Student: The target is a bacterial DNA alkylation repair enzyme, with this sequence: MNFAKIQDMKKALPIIDEWLENDNPNTRRAVTEGLRIWTSRPYFKDNPNEAIRRIVALKEDPSEYVRKSVGNALRDISKKFPELIKDELNNWKLESKEINQVYKLASKLIN

The binder is a nanobody, starting from: EVQLVESGGGVVQPGGSLRLSCAASGFTIGIRTMYWYRQAAGIERELIASIILGEIIDYVDSVKGRFTISRDNSENTMYLQMNSLRAEDTGLYYCAKLRPPSFSALYKPVEDLLVWGQGTLVTVSS

Structure prediction before any mutation:
């Protein structure tokens, strides 16, 4: 559930980071979905790049399930922070099928 | 068993440089998140540098521009290059890695969940 029990998400970052490196892709996906939601919470609302940096680190994850979550998370964050996501996506080299799939999802709401 | 061993500390004059090493055993550093902390006498350990998910690098403001974290996966070793050292940098330097956490870990200080090395002493004095 619920990193929301932790009022200070900054204190949870090391644990979030350990879960993002977990060998189980279901764990990596679950934490990516959490970061997607938590951009409306105090720490990440004020520090959106802390969520974005972590989600982006998984953009070429070997699991398609994780990559879909990355794309969906970046798309949702772009509703509130479109220029941050646009700037990030402009740095991507679209050289594989996998990253193109993420890019398509992430850019869905950006002109 | 996860073990971390720091080395490279010593005595140096202000403005000098040191390179600390953190040799890891019992796991492969790879893309793992790892940390450098330091502890001055009478003060709690302070996080000073992180390498996160193998590529995100953060420093506290007091060391930014002077310290550089890096790693060599073939040697399973993380490094801290410390330049332009100041008297305030004196202390015991530790590398650290988080144990795999459970959800109950969210109620504990993160420092209680870290595997630490024994530390290496850095003394900056004129």
């Amino acid at each position: 559930m619920n990193f929301a029990k932790i009022q200070d998400m900054k204190k949870a970052l090391p644990i979030i980071d350990e879960w993002l490196e977990n060998d189980n892709p279901n764990t990596r996906r679950a934490v990516t979905e959490g970061l997607r939601i938590w951009t409306s919470r105090p720490y990440f609302k004020d520090n959106p790049n802390e969520a974005i940096r972590r989600i982006v680190a998984l953009k070429e994850d070997p699991s398609e399930y994780v990559r879909k979550s990355v794309g969906n998370a970046l798309r949702d964050i772009s509703k509130k922070f479109p220029e941050l996501i646009k700037d990030e996506l402009n740095n991507w080299k679209l050289e594989s099928k996998e990253i193109n799939q993420v890019y398509k999802l992430a850019s869905k709401l950006i002109n | 068993e996860v073990q971390l061993v720091e080395s490279g500390g010593g005595v140096v004059q202000p403005g000098g440089s040191l390179r600390l090493s953190c040799a890891a055993s019992g796991f492969t550093i790879g893309i793992r998140t790892m940390y450098w902390y330091r502890q001055a006498a009478g003060i709690e350990r302070e996080l000073i540098a992180s390498i996160i998910l193998g590529e995100i690098i953060d420093y506290v403001d007091s060391v930014k521009g002077r310290f550089t974290i890096s790693r060599d996966n073939s040697e399973n070793t993380m490094y801290l290059q410390m330049n332009s050292l100041r008297a305030e940098d004196t202390g015991l330097y530790y590398c650290a890695k988080l144990r795999p956490p459970s959800f109950s870990a969210l109620y504990k200080p993160v420092e209680d969940l870290l595997v630490w090395g024994q530390g290496t002493l850095v003394t900056v004095s004129s």

Where do they meet?

Tutor: On a mostly helical surface. The binder's CDR1 loop faces target E21 and D23, CDR2 reaches D17, L20, R53, R54 and A57, and CDR3 covers a hydrophobic patch of I6, P14, I15 and W19, next to E18. Numbering is sequential along each chain and follows no antibody scheme. The structures and the binding changes here all come from computational prediction, and none is measured.

Student: The first step is R32Y. What does that substitution do?

Tutor: Binder R32, in CDR1, forms a salt bridge with target D23 and a hydrogen bond to the backbone of E21. With tyrosine, predicted affinity decreases sharply, so the starting design remains our baseline, the best version so far. The variant cannot be placed reliably on the target. A neutral ring probably cannot replace a positive charge beside this acidic stretch.

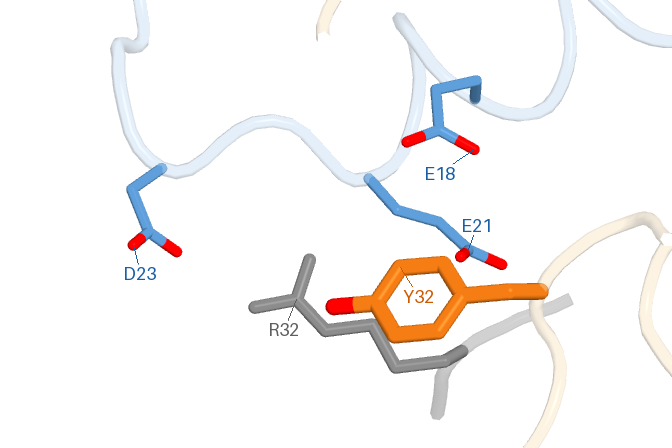
R32Y beside target E18, E21 and D23, with the old side chain gray, the new one orange and target residues blue. In every panel, a dashed line is a polar contact in that particular model; the text follows the consensus of the predictions, so the two can differ.

Student: What about I31H, next door?

Tutor: Binder I31 only grazes target E21. The modelled interface deteriorates, and isoleucine stays. The resulting pose is uncertain, and so faint an original contact does not explain the loss.

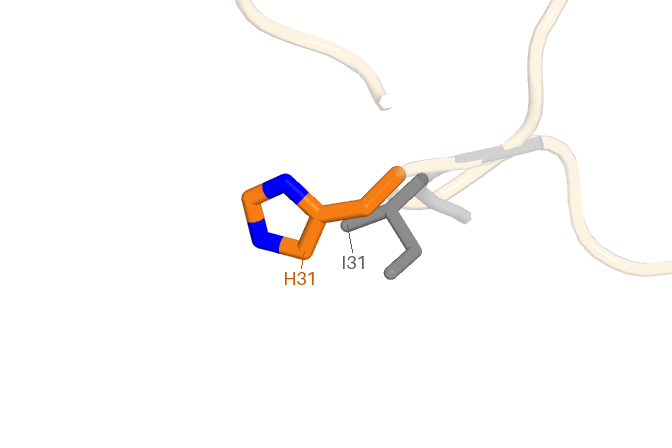
Close-up of I31H, with no target residue near enough to be drawn.

Student: And L106M, in CDR3?

Tutor: Binder L106 nestles against target I6, I15 and W19. Methionine is predicted to diminish binding and is not kept. There is no dependable pose to inspect. Both side chains are hydrophobic, so the patch may prefer branched leucine to a more flexible, linear chain.

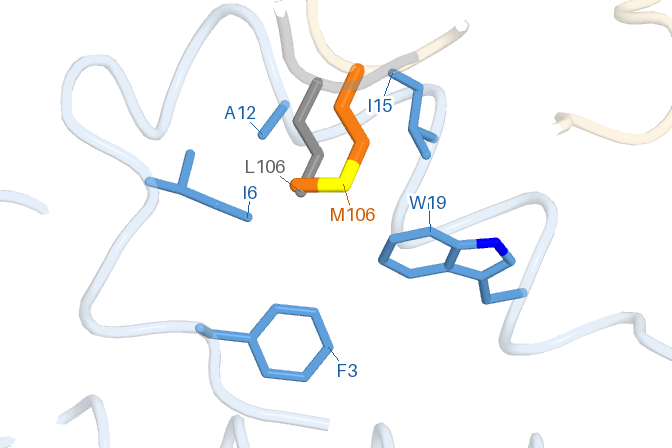
L106M among target F3, I6, A12, I15 and W19.

Student: How does D58Y fare?

Tutor: Binder D58, in CDR2, makes a salt bridge with target R53 but also lies near the like charge of E50. The modelled interface deteriorates badly, leaving the baseline unchanged. Tyrosine's contacts cannot be assigned with confidence. Losing the bridge, or adding bulk, probably costs more than relieving the repulsion gains.

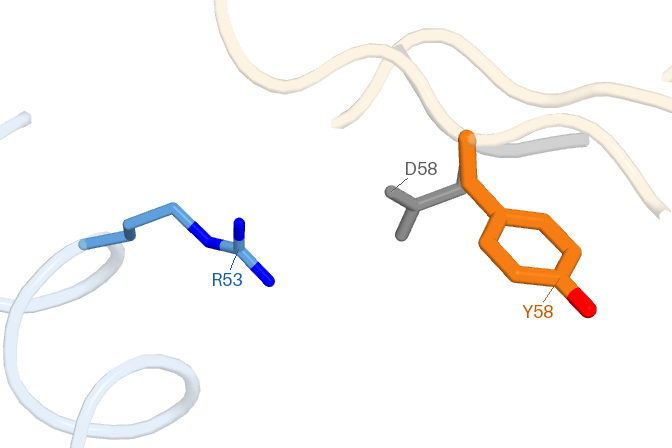
D58Y beside target R53.

Student: What happens with P101V?

Tutor: Binder P101, in CDR3, rests on target I15, E18 and W19. Predicted affinity increases, and P101V enters the baseline. Valine lies against E18 and W19 and forms backbone hydrogen bonds to both, although binder K97 loses its salt bridge to E18. Proline restricts the backbone and has no amide hydrogen to donate, so replacing it plausibly lets the loop make these bonds.

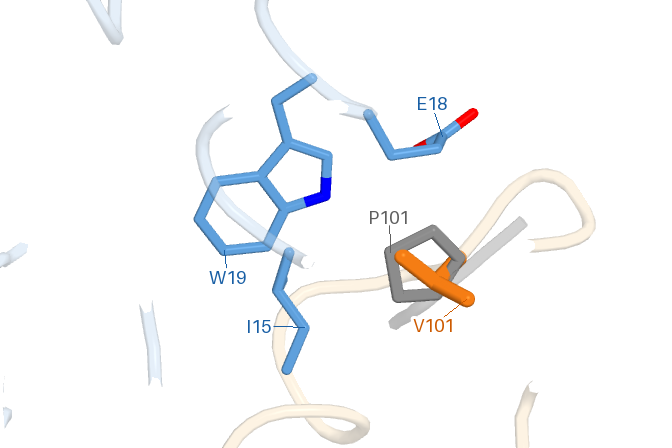
P101V with target I15, E18 and W19.

Student: What does E55G do on that baseline?

Tutor: Binder E55, in CDR2, leans on target A57. Predicted affinity decreases, so glutamate stays. Glycine makes no consistent contact. Binder L53 gains a backbone hydrogen bond to target R53, but binder I52 leaves D17, and binder D58 loses both its bridge to R53 and its proximity to E50. Glycine's flexibility may let the whole loop shift.

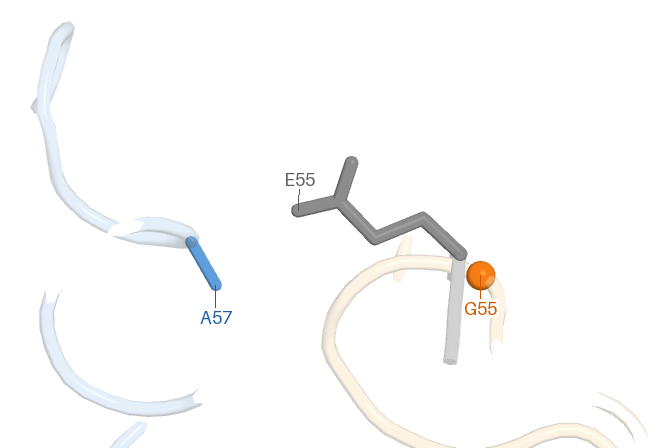
E55G beside target A57.

Student: And S102D?

Tutor: Binder S102, in CDR3, just brushes target W19. This substitution is predicted to boost binding, making the baseline P101V+S102D. Aspartate has the same marginal contact, so the contacts do not explain the gain. An effect on loop conformation is possible.

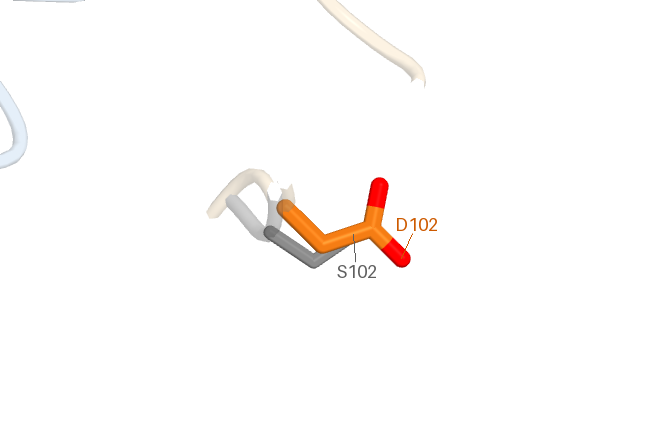
Close-up of S102D, with no target residue within drawing range.

Student: What comes of L53R?

Tutor: Binder L53, in CDR2, sits among target L20, E21, R54 and A57. Predicted affinity decreases steeply, and leucine is retained. No trustworthy pose emerges. Leucine spans two helical segments of the target, and a long, charged replacement probably fits poorly there, especially beside the positive R54.

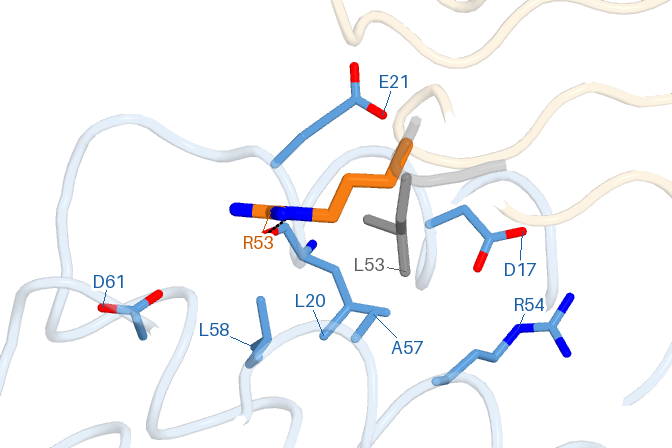
L53R amid target D17, L20, E21, R54, A57, L58 and D61.

Student: What does R32Y do now that the baseline carries P101V+S102D?

Tutor: Binder R32 still pairs with target D23 and bonds to the backbone of E21, and here it also lies against E21. Again the modelled interface deteriorates severely, so arginine stays. The placement is once more unreliable, which suggests that the CDR3 changes cannot compensate for losing this polar anchor.

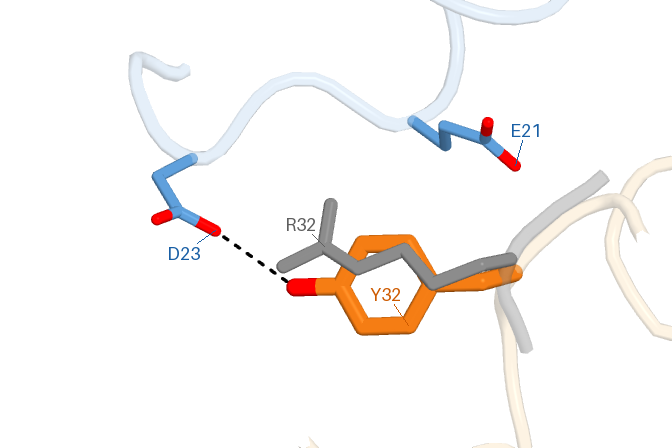
R32Y with target E21 and D23.

Student: How about I52L?

Tutor: Binder I52, in CDR2, presses against target D17. Leucine is predicted to diminish binding greatly and is dropped. It only skims D17 and R54. Binder L53 loses its contact with E21 and binder E55 its contact with A57, while binder F103 picks up target M1. Simply moving a side-chain branch seems enough to change how CDR2 sits.

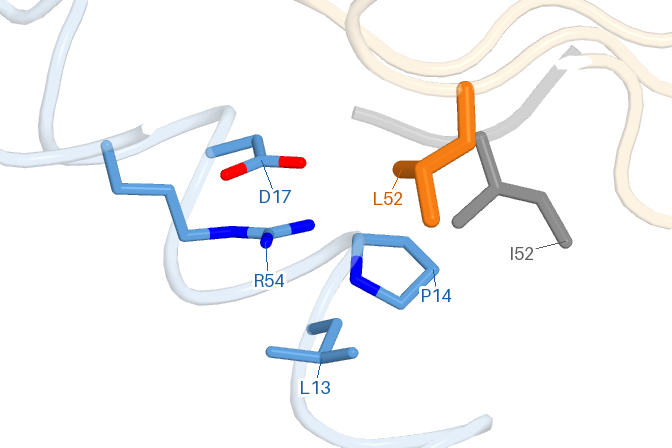
I52L with target L13, P14, D17 and R54, the old binder laid onto the new pose.

Student: And F103L?

Tutor: Binder F103, in CDR3, lies against target W19. The modelled interface deteriorates, and the baseline holds. Leucine still contacts W19, so the difference may lie in the quality of that contact: phenylalanine offers tryptophan a broader, aromatic surface.

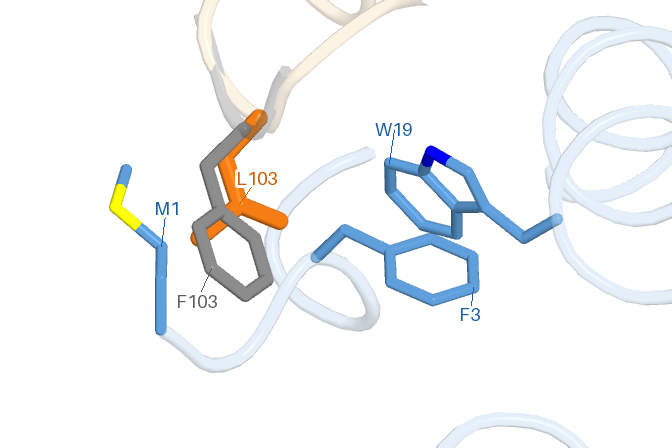
F103L with target M1, F3 and W19.

Student: What does I31R do?

Tutor: Binder I31 still has only its glancing contact with target E21. Predicted affinity increases, giving a baseline of I31R+P101V+S102D. Arginine hydrogen-bonds to the backbone of target A57. In CDR3, V101 trades packing against target W19 for I15, F103 reaches M1, and L106 adds A12. A long, flexible polar side chain may suit this position better than isoleucine or the histidine ring tried earlier.

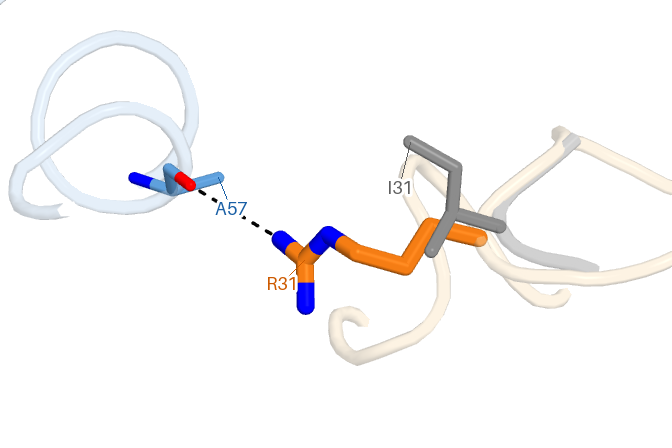
I31R beside target A57.

Student: What about R99L?

Tutor: Binder R99, in CDR3, makes only slight contact with target E18. The modelled interface improves, and R99L joins the baseline. Leucine hardly reaches E18 either, but binder K97 gains a salt bridge with E21. Meanwhile binder V101 stops packing against E18, and binder L113 against I15. The benefit is probably indirect, through the way the loop settles.

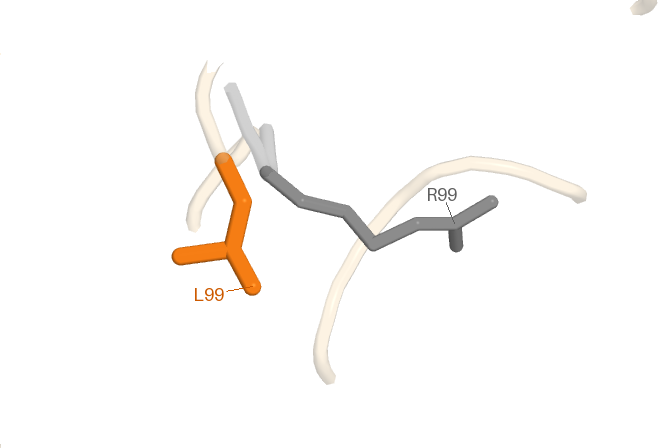
Close-up of R99L, with no target residue close enough to show.

Student: How does A105W turn out?

Tutor: Binder A105, in CDR3, sits against target I15. Predicted affinity decreases by a wide margin, so alanine stays. Tryptophan contacts both I15 and W19, but binder V101 loses its backbone hydrogen bond to W19, and binder F103 and L53 lose contact with target M1 and R54, respectively. The large ring likely wins its extra contact by displacing other parts of the binder.

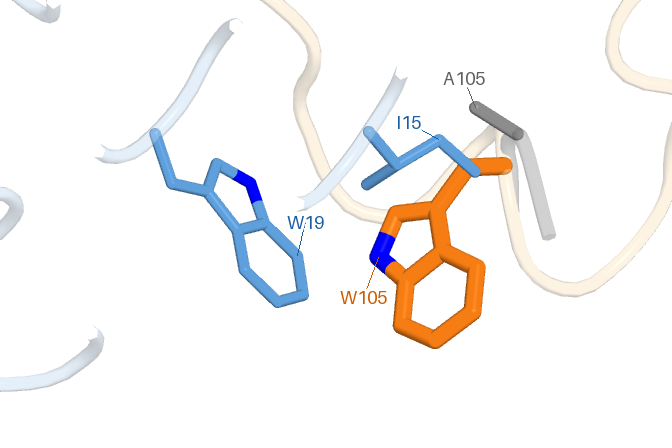
A105W with target I15 and W19.

Student: And L99G?

Tutor: Binder L99 scarcely meets target E18. Glycine is predicted to diminish binding, and leucine remains. The local contact is just as faint, but binder K97 loses its bridge to E21. Binder V101 gives up its backbone bond to E18 and its contact with I15, packing instead against E18 and W19, and binder L113 regains I15. Leucine may support a favorable loop shape that neither arginine nor glycine holds as well.

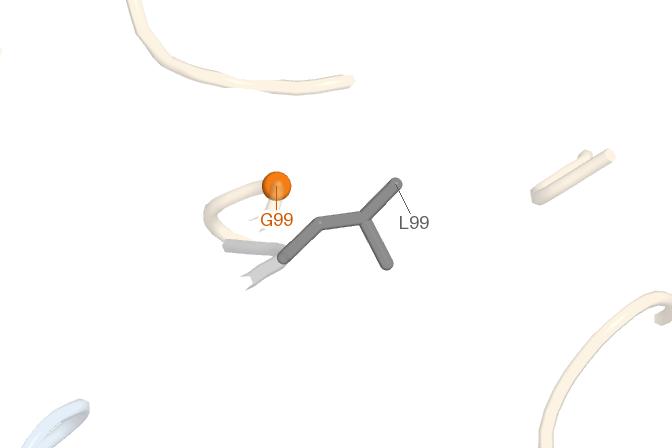
Close-up of L99G, with no target residue near enough to appear.

Student: What happens with T33R?

Tutor: Binder T33, in CDR1, hydrogen-bonds to target E21 through both backbone and side chain. The modelled interface deteriorates drastically, so threonine is kept. Arginine retains the backbone bond and reaches P14 and D17, but the side-chain bond is gone. Binder K97 also loses E21, and binder L98 loses I15 and E18. Even near acidic residues, a small, well-placed hydroxyl appears to matter more than added positive charge.

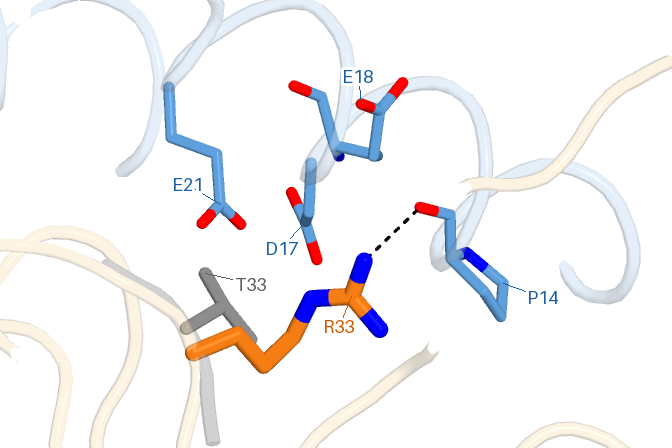
T33R with target P14, D17, E18 and E21.

Student: And R31Q?

Tutor: Binder R31 donates a hydrogen bond to the backbone of target A57. Predicted affinity is essentially unchanged, and the baseline keeps arginine. Glutamine lacks that bond and only brushes E21. This suggests that neither the bond nor the charge is essential to the gain from I31R, and that a flexible polar side chain may be enough.

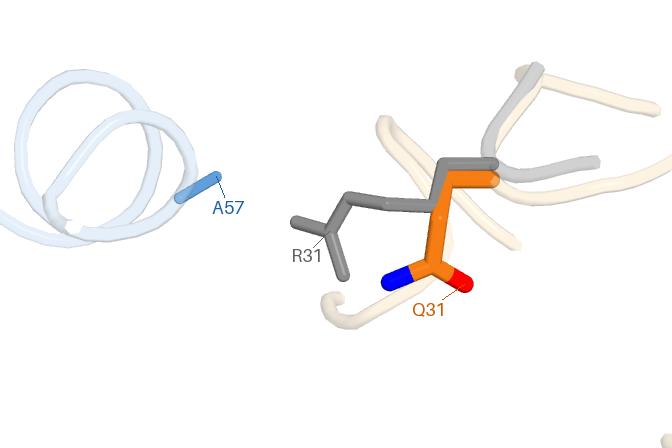
R31Q beside target A57.

Student: Which design is best overall?

Tutor: I31R+R99L+P101V+S102D. Its interface is modelled with confidence, and its predicted binding is far better than the start's. Its sequence is: EVQLVESGGGVVQPGGSLRLSCAASGFTIGRRTMYWYRQAAGIERELIASIILGEIIDYVDSVKGRFTISRDNSENTMYLQMNSLRAEDTGLYYCAKLLPVDFSALYKPVEDLLVWGQGTLVTVSS

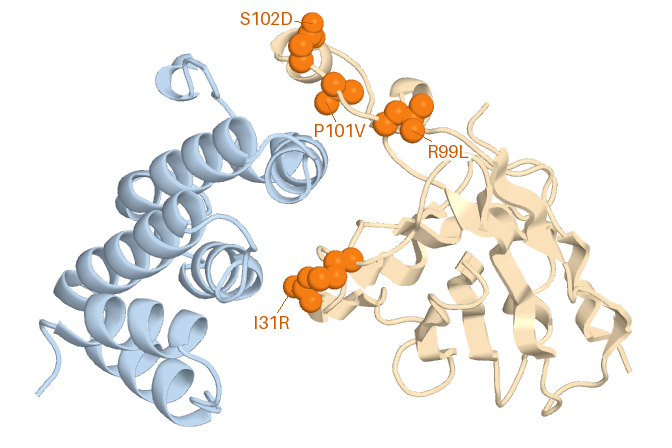
The whole final complex, with the target pale blue, the binder pale orange and the side chains that differ from the start as orange spheres.

Student: So what does this target want from a binder?

Tutor: Along the acidic edge formed by target E21 and D23, the predictions favor precise polar partners: arginine at binder 32 and a small hydrogen-bonding threonine at 33, with K97 also pairing with E21. In CDR2, they favor isoleucine at 52 and leucine at 53 for close packing, glutamate over glycine at 55, and aspartate at 58 to meet target R53.

Over the patch around target I15 and W19, they favor valine at binder 101 with its backbone free to hydrogen-bond, an aromatic ring at 103, a small side chain at 105 and leucine at 106. Binder positions with little direct contact matter too, for less certain reasons: arginine or glutamine at 31, leucine at 99 and aspartate at 102.

The predictions argue against trading salt bridges for tyrosine, adding bulk at binder 33 or 105, putting arginine at 53, or loosening the loops with glycine at 55 or 99. Even conservative hydrophobic substitutions at 52, 103 and 106 lower predicted affinity, so this surface appears to select for shape as well as chemistry.